Target, an amino acid transporter from Hoeflea (possibly a single domain of it): MPGQRLAETLHAIANAAPAASGNWWIIGSGALVLSGIDIGEPHDIDLFTDRASALVFLDYWKQPVPPPQPDPHFRSDPFARICIEGLLPIDLLADLHLHENGHWNPVRLESRIAVDWAGATVFVPSLEEQHTLFLRFGRKKDRERAALIGDRLSHRQA

Starting binder, a 90-residue minibinder: MRDYRIVLAEYLRLDERGRPYTLFAAAIELDDDDEEALREVRRRLRRAARRRGFRALPSKIEDGALYFTFRAYNLSIEEALAFLERVVAQ

Backbone model:
Amino acid sequence: MPGQRLAETLHAIANAAPAASGNWWIIGSGALVLSGIDIGEPHDIDLFTDRASALVFLDYWKQPVPPPQPDPHFRSDPFARICIEGLLPIDLLADLHLHENGHWNPVRLESRIAVDWAGATVFVPSLEEQHTLFLRFGRKKDRERAALIGDRLSHRQA
Amino acid sequence: MRDYRIVLAEYLRLDERGRPYTLFAAAIELDDDDEEALREVRRRLRRAARRRGFRALPSKIEDGALYFTFRAYNLSIEEALAFLERVVAQ
Repeated sequence: MPGQRLAETLHAIANAAPAASGNWWIIGSGALVLSGIDIGEPHDIDLFTDRASALVFLDYWKQPVPPPQPDPHFRSDPFARICIEGLLPIDLLADLHLHENGHWNPVRLESRIAVDWAGATVFVPSLEEQHTLFLRFGRKKDRERAALIGDRLSHRQA
Repeated sequence: MRDYRIVLAEYLRLDERGRPYTLFAAAIELDDDDEEALREVRRRLRRAARRRGFRALPSKIEDGALYFTFRAYNLSIEEALAFLERVVAQ
């Protein structure tokens, strides 16, 4: 069923979130969909937060804290891919840092937009910050997504 | 000759005997979505890594990029990038 797994996943995150003390966001392709940009159903949900809150999410879902794994683009401490039956995979991104020209720079978001999706309240960055984030992520697919946002922001029949 | 893009990160580690080594994590894109070309680059990189005594970890091709990670002793990130570029550029 289109959108059902997305809605169930957002509900699962929203139900777990009150235990966490820090801010959290949906970022990546899920955030684009939540912001009204039609890319189809996302394959996973990227959940960005601080380390303390991430440990609360893992505890709530009874998941272990995985060991760090090397990646050329992203560093999270921890990073966890959470697979629960009936949900989209959740990529938990604690203290996310991005590889930029030989340097690892933290992700810091200045905006936080509340979105009510099928009765779940979740948070995304503004479209302007999402645009910047996709350019910073830098993979081929991220650059394509940044272009979609740029089109929308320009208001050129997008 | 061929347009490509390499992103390379290093992770300093200790082996089982306490000797330091580096894990080099690379993402390699070619200018078009030619998966067969990426598979050929993967084959050449695995061969070249073996000749240099680098231990290639399992790789994957995902979303138009080859993810290639290898372990090496006594290799700087500049030297690791040069190694990758020689193979990718042909």

The site comprises target loop residues P70, D71, P72, H73, R75 and R139, strand residues H99 and W104, and helical residues K140, K141 and R143. The starting binder lays its β-sheet against the P70–H73 loop, while its acidic residues E29, D33 and D63 pair with target R143, K140 and K141, respectively. All structures and binding effects described here are computed predictions rather than measurements. Each mutant is built on and compared with the template, the best design up to that point.

## Mutant 1: A9W/L23F

According to the structural model, A9W/L23F greatly decreases binding to the target. In the template, A9 in the binder's first strand rests against target W104, and L23 in the second strand grazes target P70. The mutant cannot be placed reliably on the target. The two aromatic rings may be too bulky for these positions, but their effects cannot be separated. The template is retained.

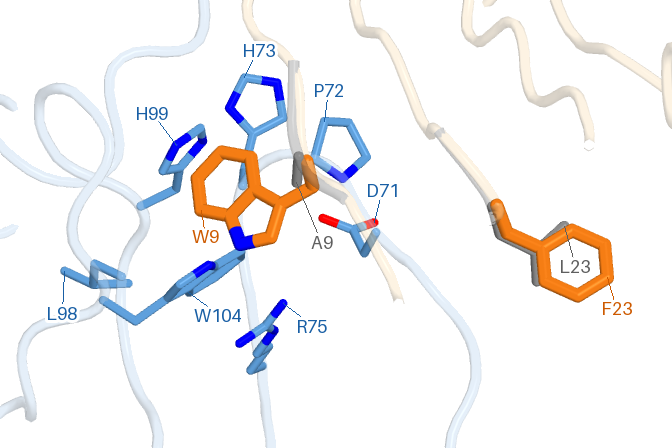
A9W/L23F laid onto the template's pose near target P72, H99 and W104, with old side chains in gray, new ones in orange and target residues in blue. These views use one predicted model apiece and draw its polar contacts as dashes; a bond that most other predictions lack is treated as absent in the text.

## Mutant 2: R13E

In the presence of R13E, predicted binding appears enhanced. Neither arginine nor glutamate at this first-strand position makes a persistent contact with the target, so contacts do not explain the gain. A more negative binder may suit a site rich in lysine and arginine. R13E enters the template.

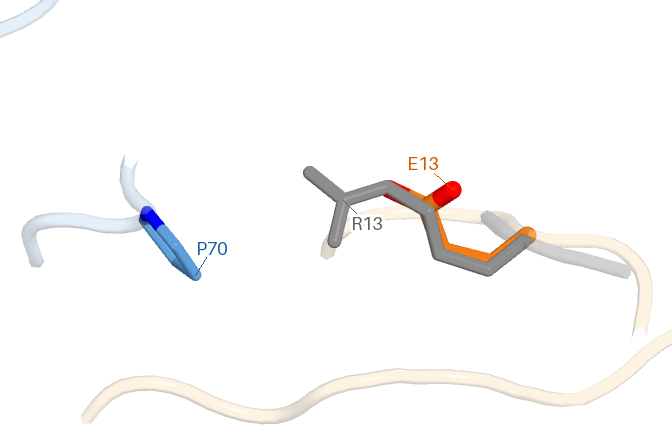
R13E, shown with target P70.

## Mutant 3: E29Y/D33L

The binder bearing E29Y/D33L is predicted to engage the target far less tightly than the template does. Binder E29, in the second strand, lies against target K140, hydrogen-bonds to its backbone and forms a salt bridge with R143. D33, in the following loop, pairs with the K140 side chain. Tyrosine and leucine cannot replace these ionic interactions, which may be why no reliable binding mode emerges. Both mutations are discarded.

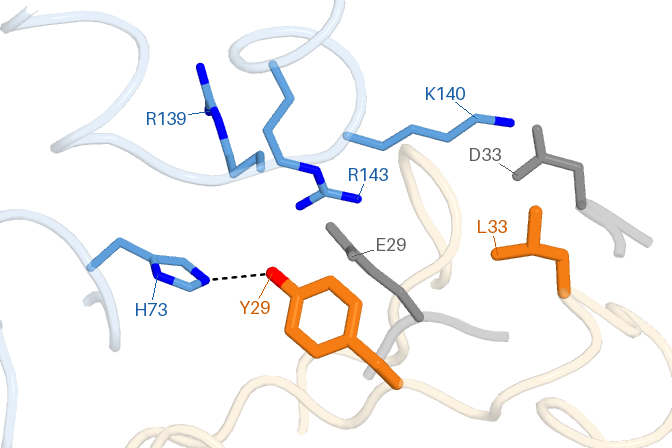
E29Y/D33L, shown with target R139, K140 and R143.

## Mutant 4: Y11E

If Y11E were made, binding would probably be compromised. Binder Y11, in the first strand, contacts target P70, R75 and W104 and hydrogen-bonds to the D71 backbone. Glutamate exchanges these interactions for a salt bridge with R75, and binder A25 also loses contact with target P72. In this background, the ion pair apparently does not make up for what is lost. The template is unchanged.

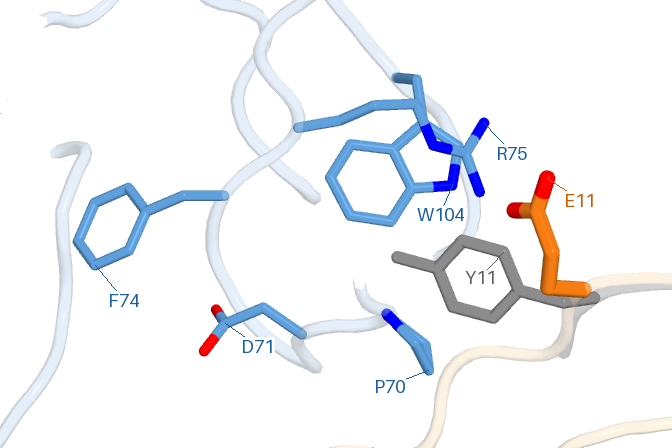
Y11E, shown with target P70, D71, R75 and W104.

## Mutant 5: A9Y

For predicted binding, A9Y is very harmful. In the current template, the methyl group of binder A9 sits against target P72; with tyrosine, the model finds no dependable arrangement of the complex. Together with mutant 1, this suggests that a large ring here keeps the sheet from seating against the loop. A9 is kept.

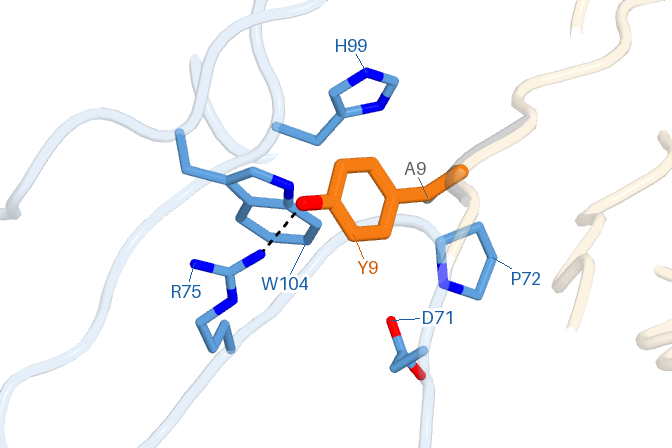
A9Y, shown with target P72, H99 and W104.

## Mutant 6: Y67L

The structural model indicates that Y67L decreases binding. Binder Y67, in the fourth strand, lies against target P72 and H73, whereas leucine only brushes P72. A flat aromatic side chain is well suited to proline and histidine rings, and the shorter, branched leucine probably covers them less well. Y67 stays.

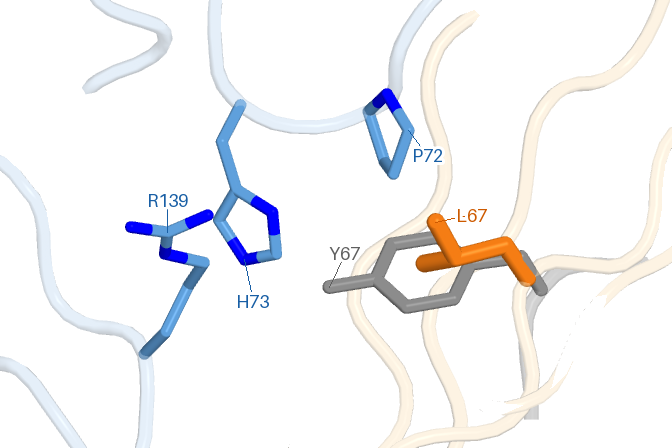
Y67L, shown with target P72, H73 and R139.

## Mutant 7: Y11E/A26S

With Y11E/A26S present, modelled binding appears enhanced. Binder E11 gives up the tyrosine's contacts with target W104 and the D71 backbone and only skims P70 and R75. Position 26, in the second strand, has marginal contact with target P72 as either alanine or serine.

Because Y11E alone is unfavorable on the same template, A26S makes the difference when E11 is present, although its effect alone is untested. The contacts do not explain this; serine might subtly alter how the strand sits. Both mutations are carried forward.

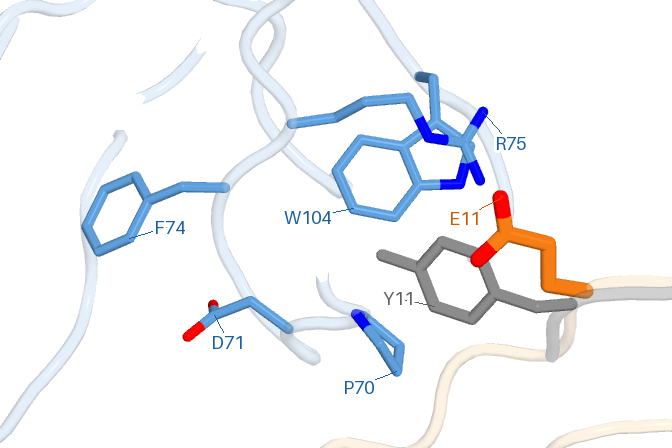
Y11E in the Y11E/A26S mutant, shown with target P70, R75 and W104.

## Mutant 8: E29M/D32N

The binder carrying E29M/D32N is expected to engage the target much less tightly than the template does. Methionine lacks the carboxylate through which binder E29 holds target R143 and the K140 backbone, and asparagine neutralizes loop residue D32, which lies just within reach of K140. No trustworthy complex is obtained. As in mutant 3, loss of E29 is a plausible cause, but it is not isolated. The template stands.

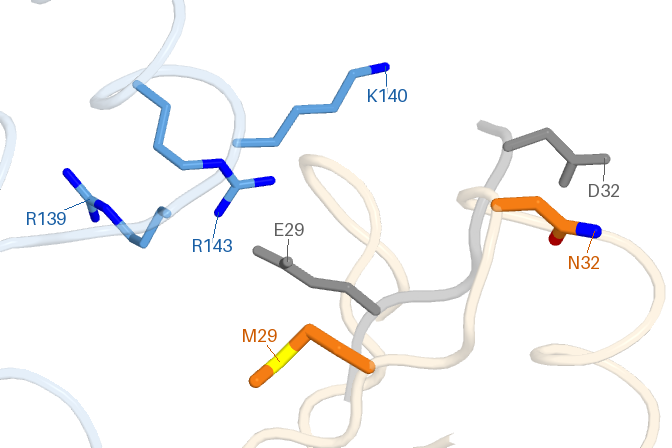
E29M/D32N, shown with target R139, K140 and R143.

## Mutant 9: A25E/S26A

Were A25E/S26A introduced, binding would probably be severely compromised. Binder A25, in the second strand, nestles against target P70, D71 and P72. Glutamate keeps the proline contacts but loses D71, and binder A9 separates from P72. Position 26 still only grazes P72.

A longer, negative side chain may fit poorly beside the acidic D71. However, S26A also restores the E11/A26 combination that fared poorly in mutant 4, so either mutation could contribute. Neither is adopted.

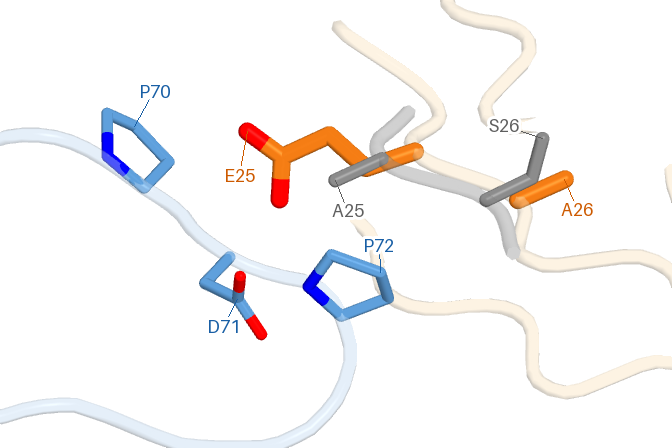
A25E/S26A, shown with target P70, D71 and P72.

## Mutant 10: R5E/D34S

R5E/D34S is strongly detrimental to predicted binding. Binder R5, in the first strand, lies close to the like-charged target R143, while loop residue D34 has no lasting contact with the target. Charge reversal at position 5 might seem to offer a salt bridge, yet the mutant has no well-defined position on the target. The template's contacts do not account for this, and an effect on the binder's own structure is possible. Both mutations are dropped.

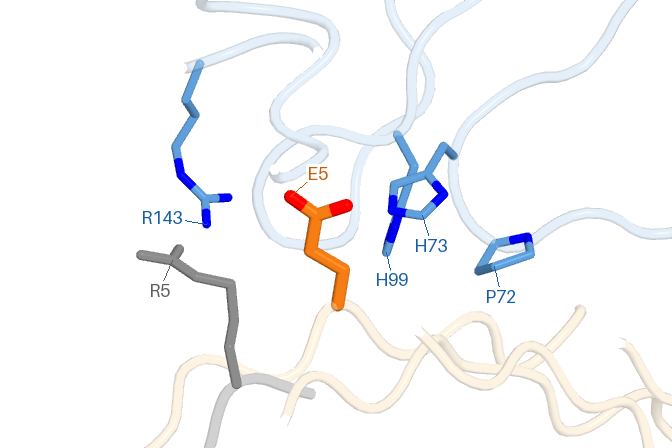
R5E from the R5E/D34S mutant, laid onto the template's pose near target H73 and R143.

## Mutant 11: R5Y/A27Y

According to the model, R5Y/A27Y sharply decreases binding. The mutations remove the binder's positive charge near target R143 and put a large ring in place of second-strand A27, which sits against target P72. The resulting complex is too uncertain for contacts to be assigned. Crowding at P72 is one possible cause, and loss of R5, shared with mutant 10, is another. The template is retained.

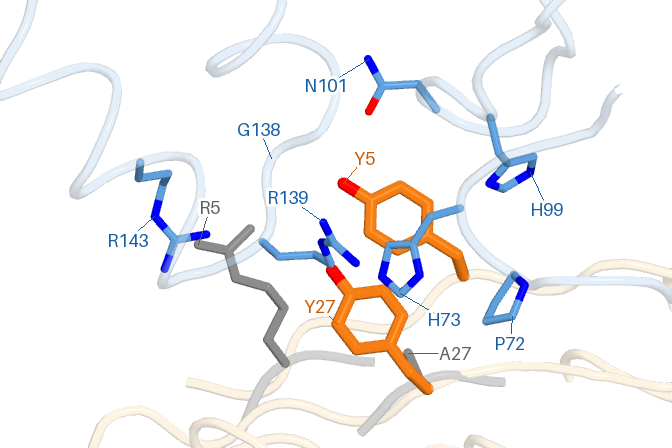
R5Y/A27Y, shown with target P72, H73, R139 and R143.

## Mutant 12: A9S/E29Q

In the presence of A9S/E29Q, computed binding appears greatly diminished. Binder A9 now contacts target P72 and H99, and serine adds a polar hydroxyl to this small nonpolar contact. Glutamine at position 29 can still form hydrogen bonds but cannot make the salt bridge to target R143. The model cannot dock the mutant reliably, and either of these modest changes could be responsible. A9 and E29 are kept.

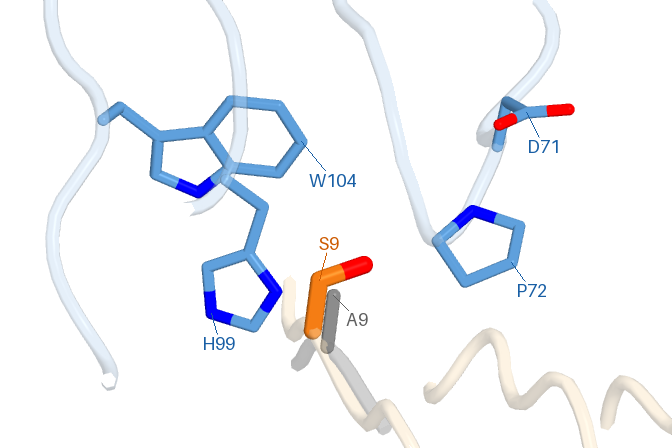
A9S from the A9S/E29Q mutant, shown with target P72, H99 and W104.

## Mutant 13: E10D

The binder bearing E10D is predicted to engage the target about as tightly as the template does. Both side chains at this first-strand position are acidic and make only glancing contact with target R75, so shortening the residue probably costs little. The template keeps E10.

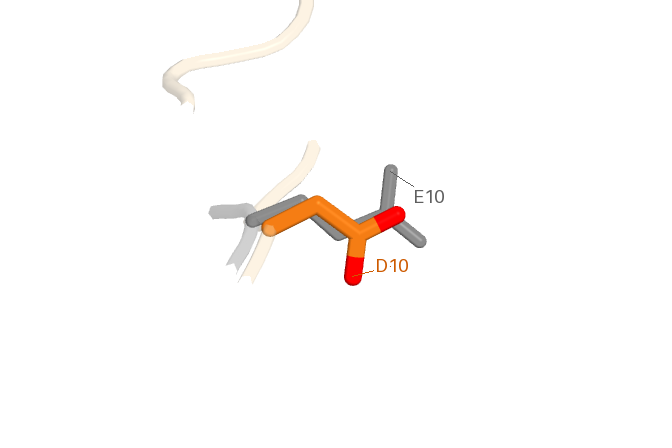
E10D, with no target residue close enough to be drawn.

## Mutant 14: G64D/L81E

If G64D/L81E were made, binding would probably be improved. Binder positions 64, in a loop, and 81, in the second helix, have no consistent contact with the target before or after mutation. Elsewhere, binder R5 comes to rest against target R143. The added negative charge may complement the basic site, or the binder may settle slightly differently, but neither mutation can be credited individually. Both enter the template.

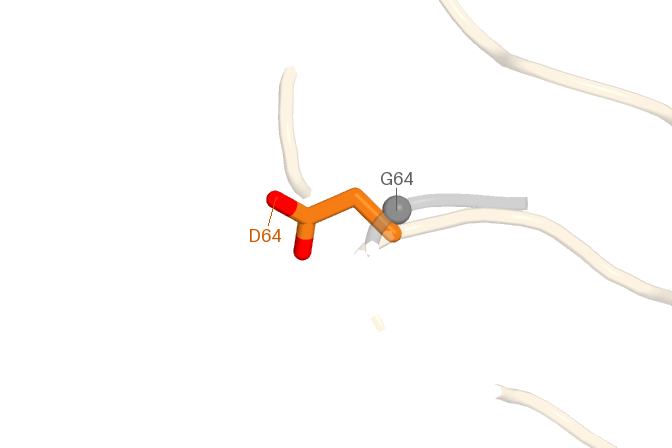
G64D from the G64D/L81E mutant, with no target residue close enough to be drawn.

## Mutant 15: A27L

For predicted binding, A27L is highly unfavorable. Binder A27 contacts target P72, and leucine extends this contact to H73 and R139. At the same time, binder Y67 loses H73, and binder R5 gives up its packing against R143 and hydrogen-bonds to the backbone of target G138. The larger side chain appears to gain its contacts by displacing its neighbors, consistent with the crowding proposed for A27Y. The mutation is discarded.

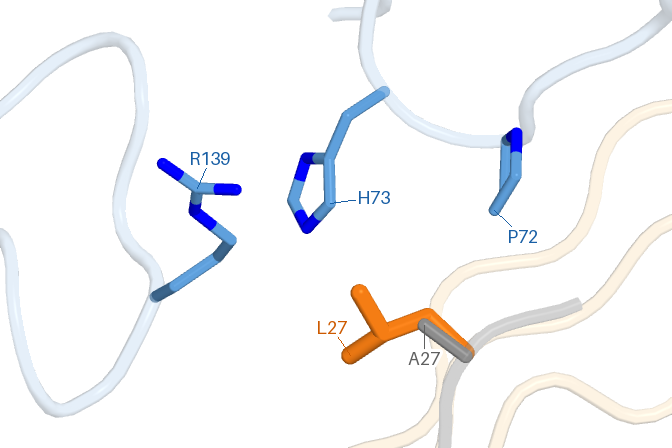
A27L, shown with target P72, H73 and R139.

## Final design and requirements of the site

The best design is mutant 14, which carries Y11E/R13E/A26S/G64D/L81E: MRDYRIVLAEELELDERGRPYTLFASAIELDDDDEEALREVRRRLRRAARRRGFRALPSKIEDDALYFTFRAYNLSIEEAEAFLERVVAQ

Its predicted binding is far better than that of the starting binder, and its interface is modelled with confidence.

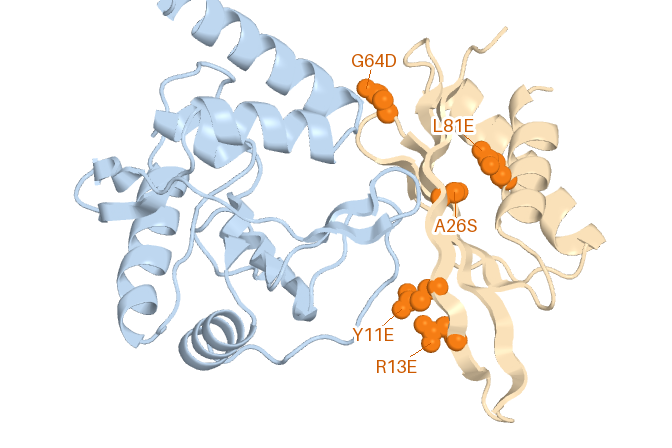
The final complex, with the target in pale blue, the binder in pale orange and side chains that differ from the start as orange spheres.

The predictions favor a close-fitting, largely nonpolar sheet face against the target's P70–H73 loop. Binder V7 and Y67 cover P72 and H73, L23 meets P70, and A9, A25 and A27 allow the loop to approach closely. Position 67 is better served by tyrosine than by leucine, and the three alanines are best left small. The evidence against added bulk is direct at positions 9 and 27, whereas position 25 is tested only in a double mutant.

At the target's basic helix, the predictions favor carboxylates: binder E29 for R143 and the K140 backbone, D33 for K140 and D63 for K141. Every mutant lacking E29 or R5 fares much worse, although each carries a second mutation. R5 is therefore worth keeping despite its like-charged neighbor, and E11 is best kept together with S26.

The predicted gains come from positions with little or no target contact in the final design, and each improving mutant adds negative charge. Acidic residues thus appear most useful at the periphery or away from the interface. The changes to avoid are those that crowd target P72 or remove the partners of the basic helix.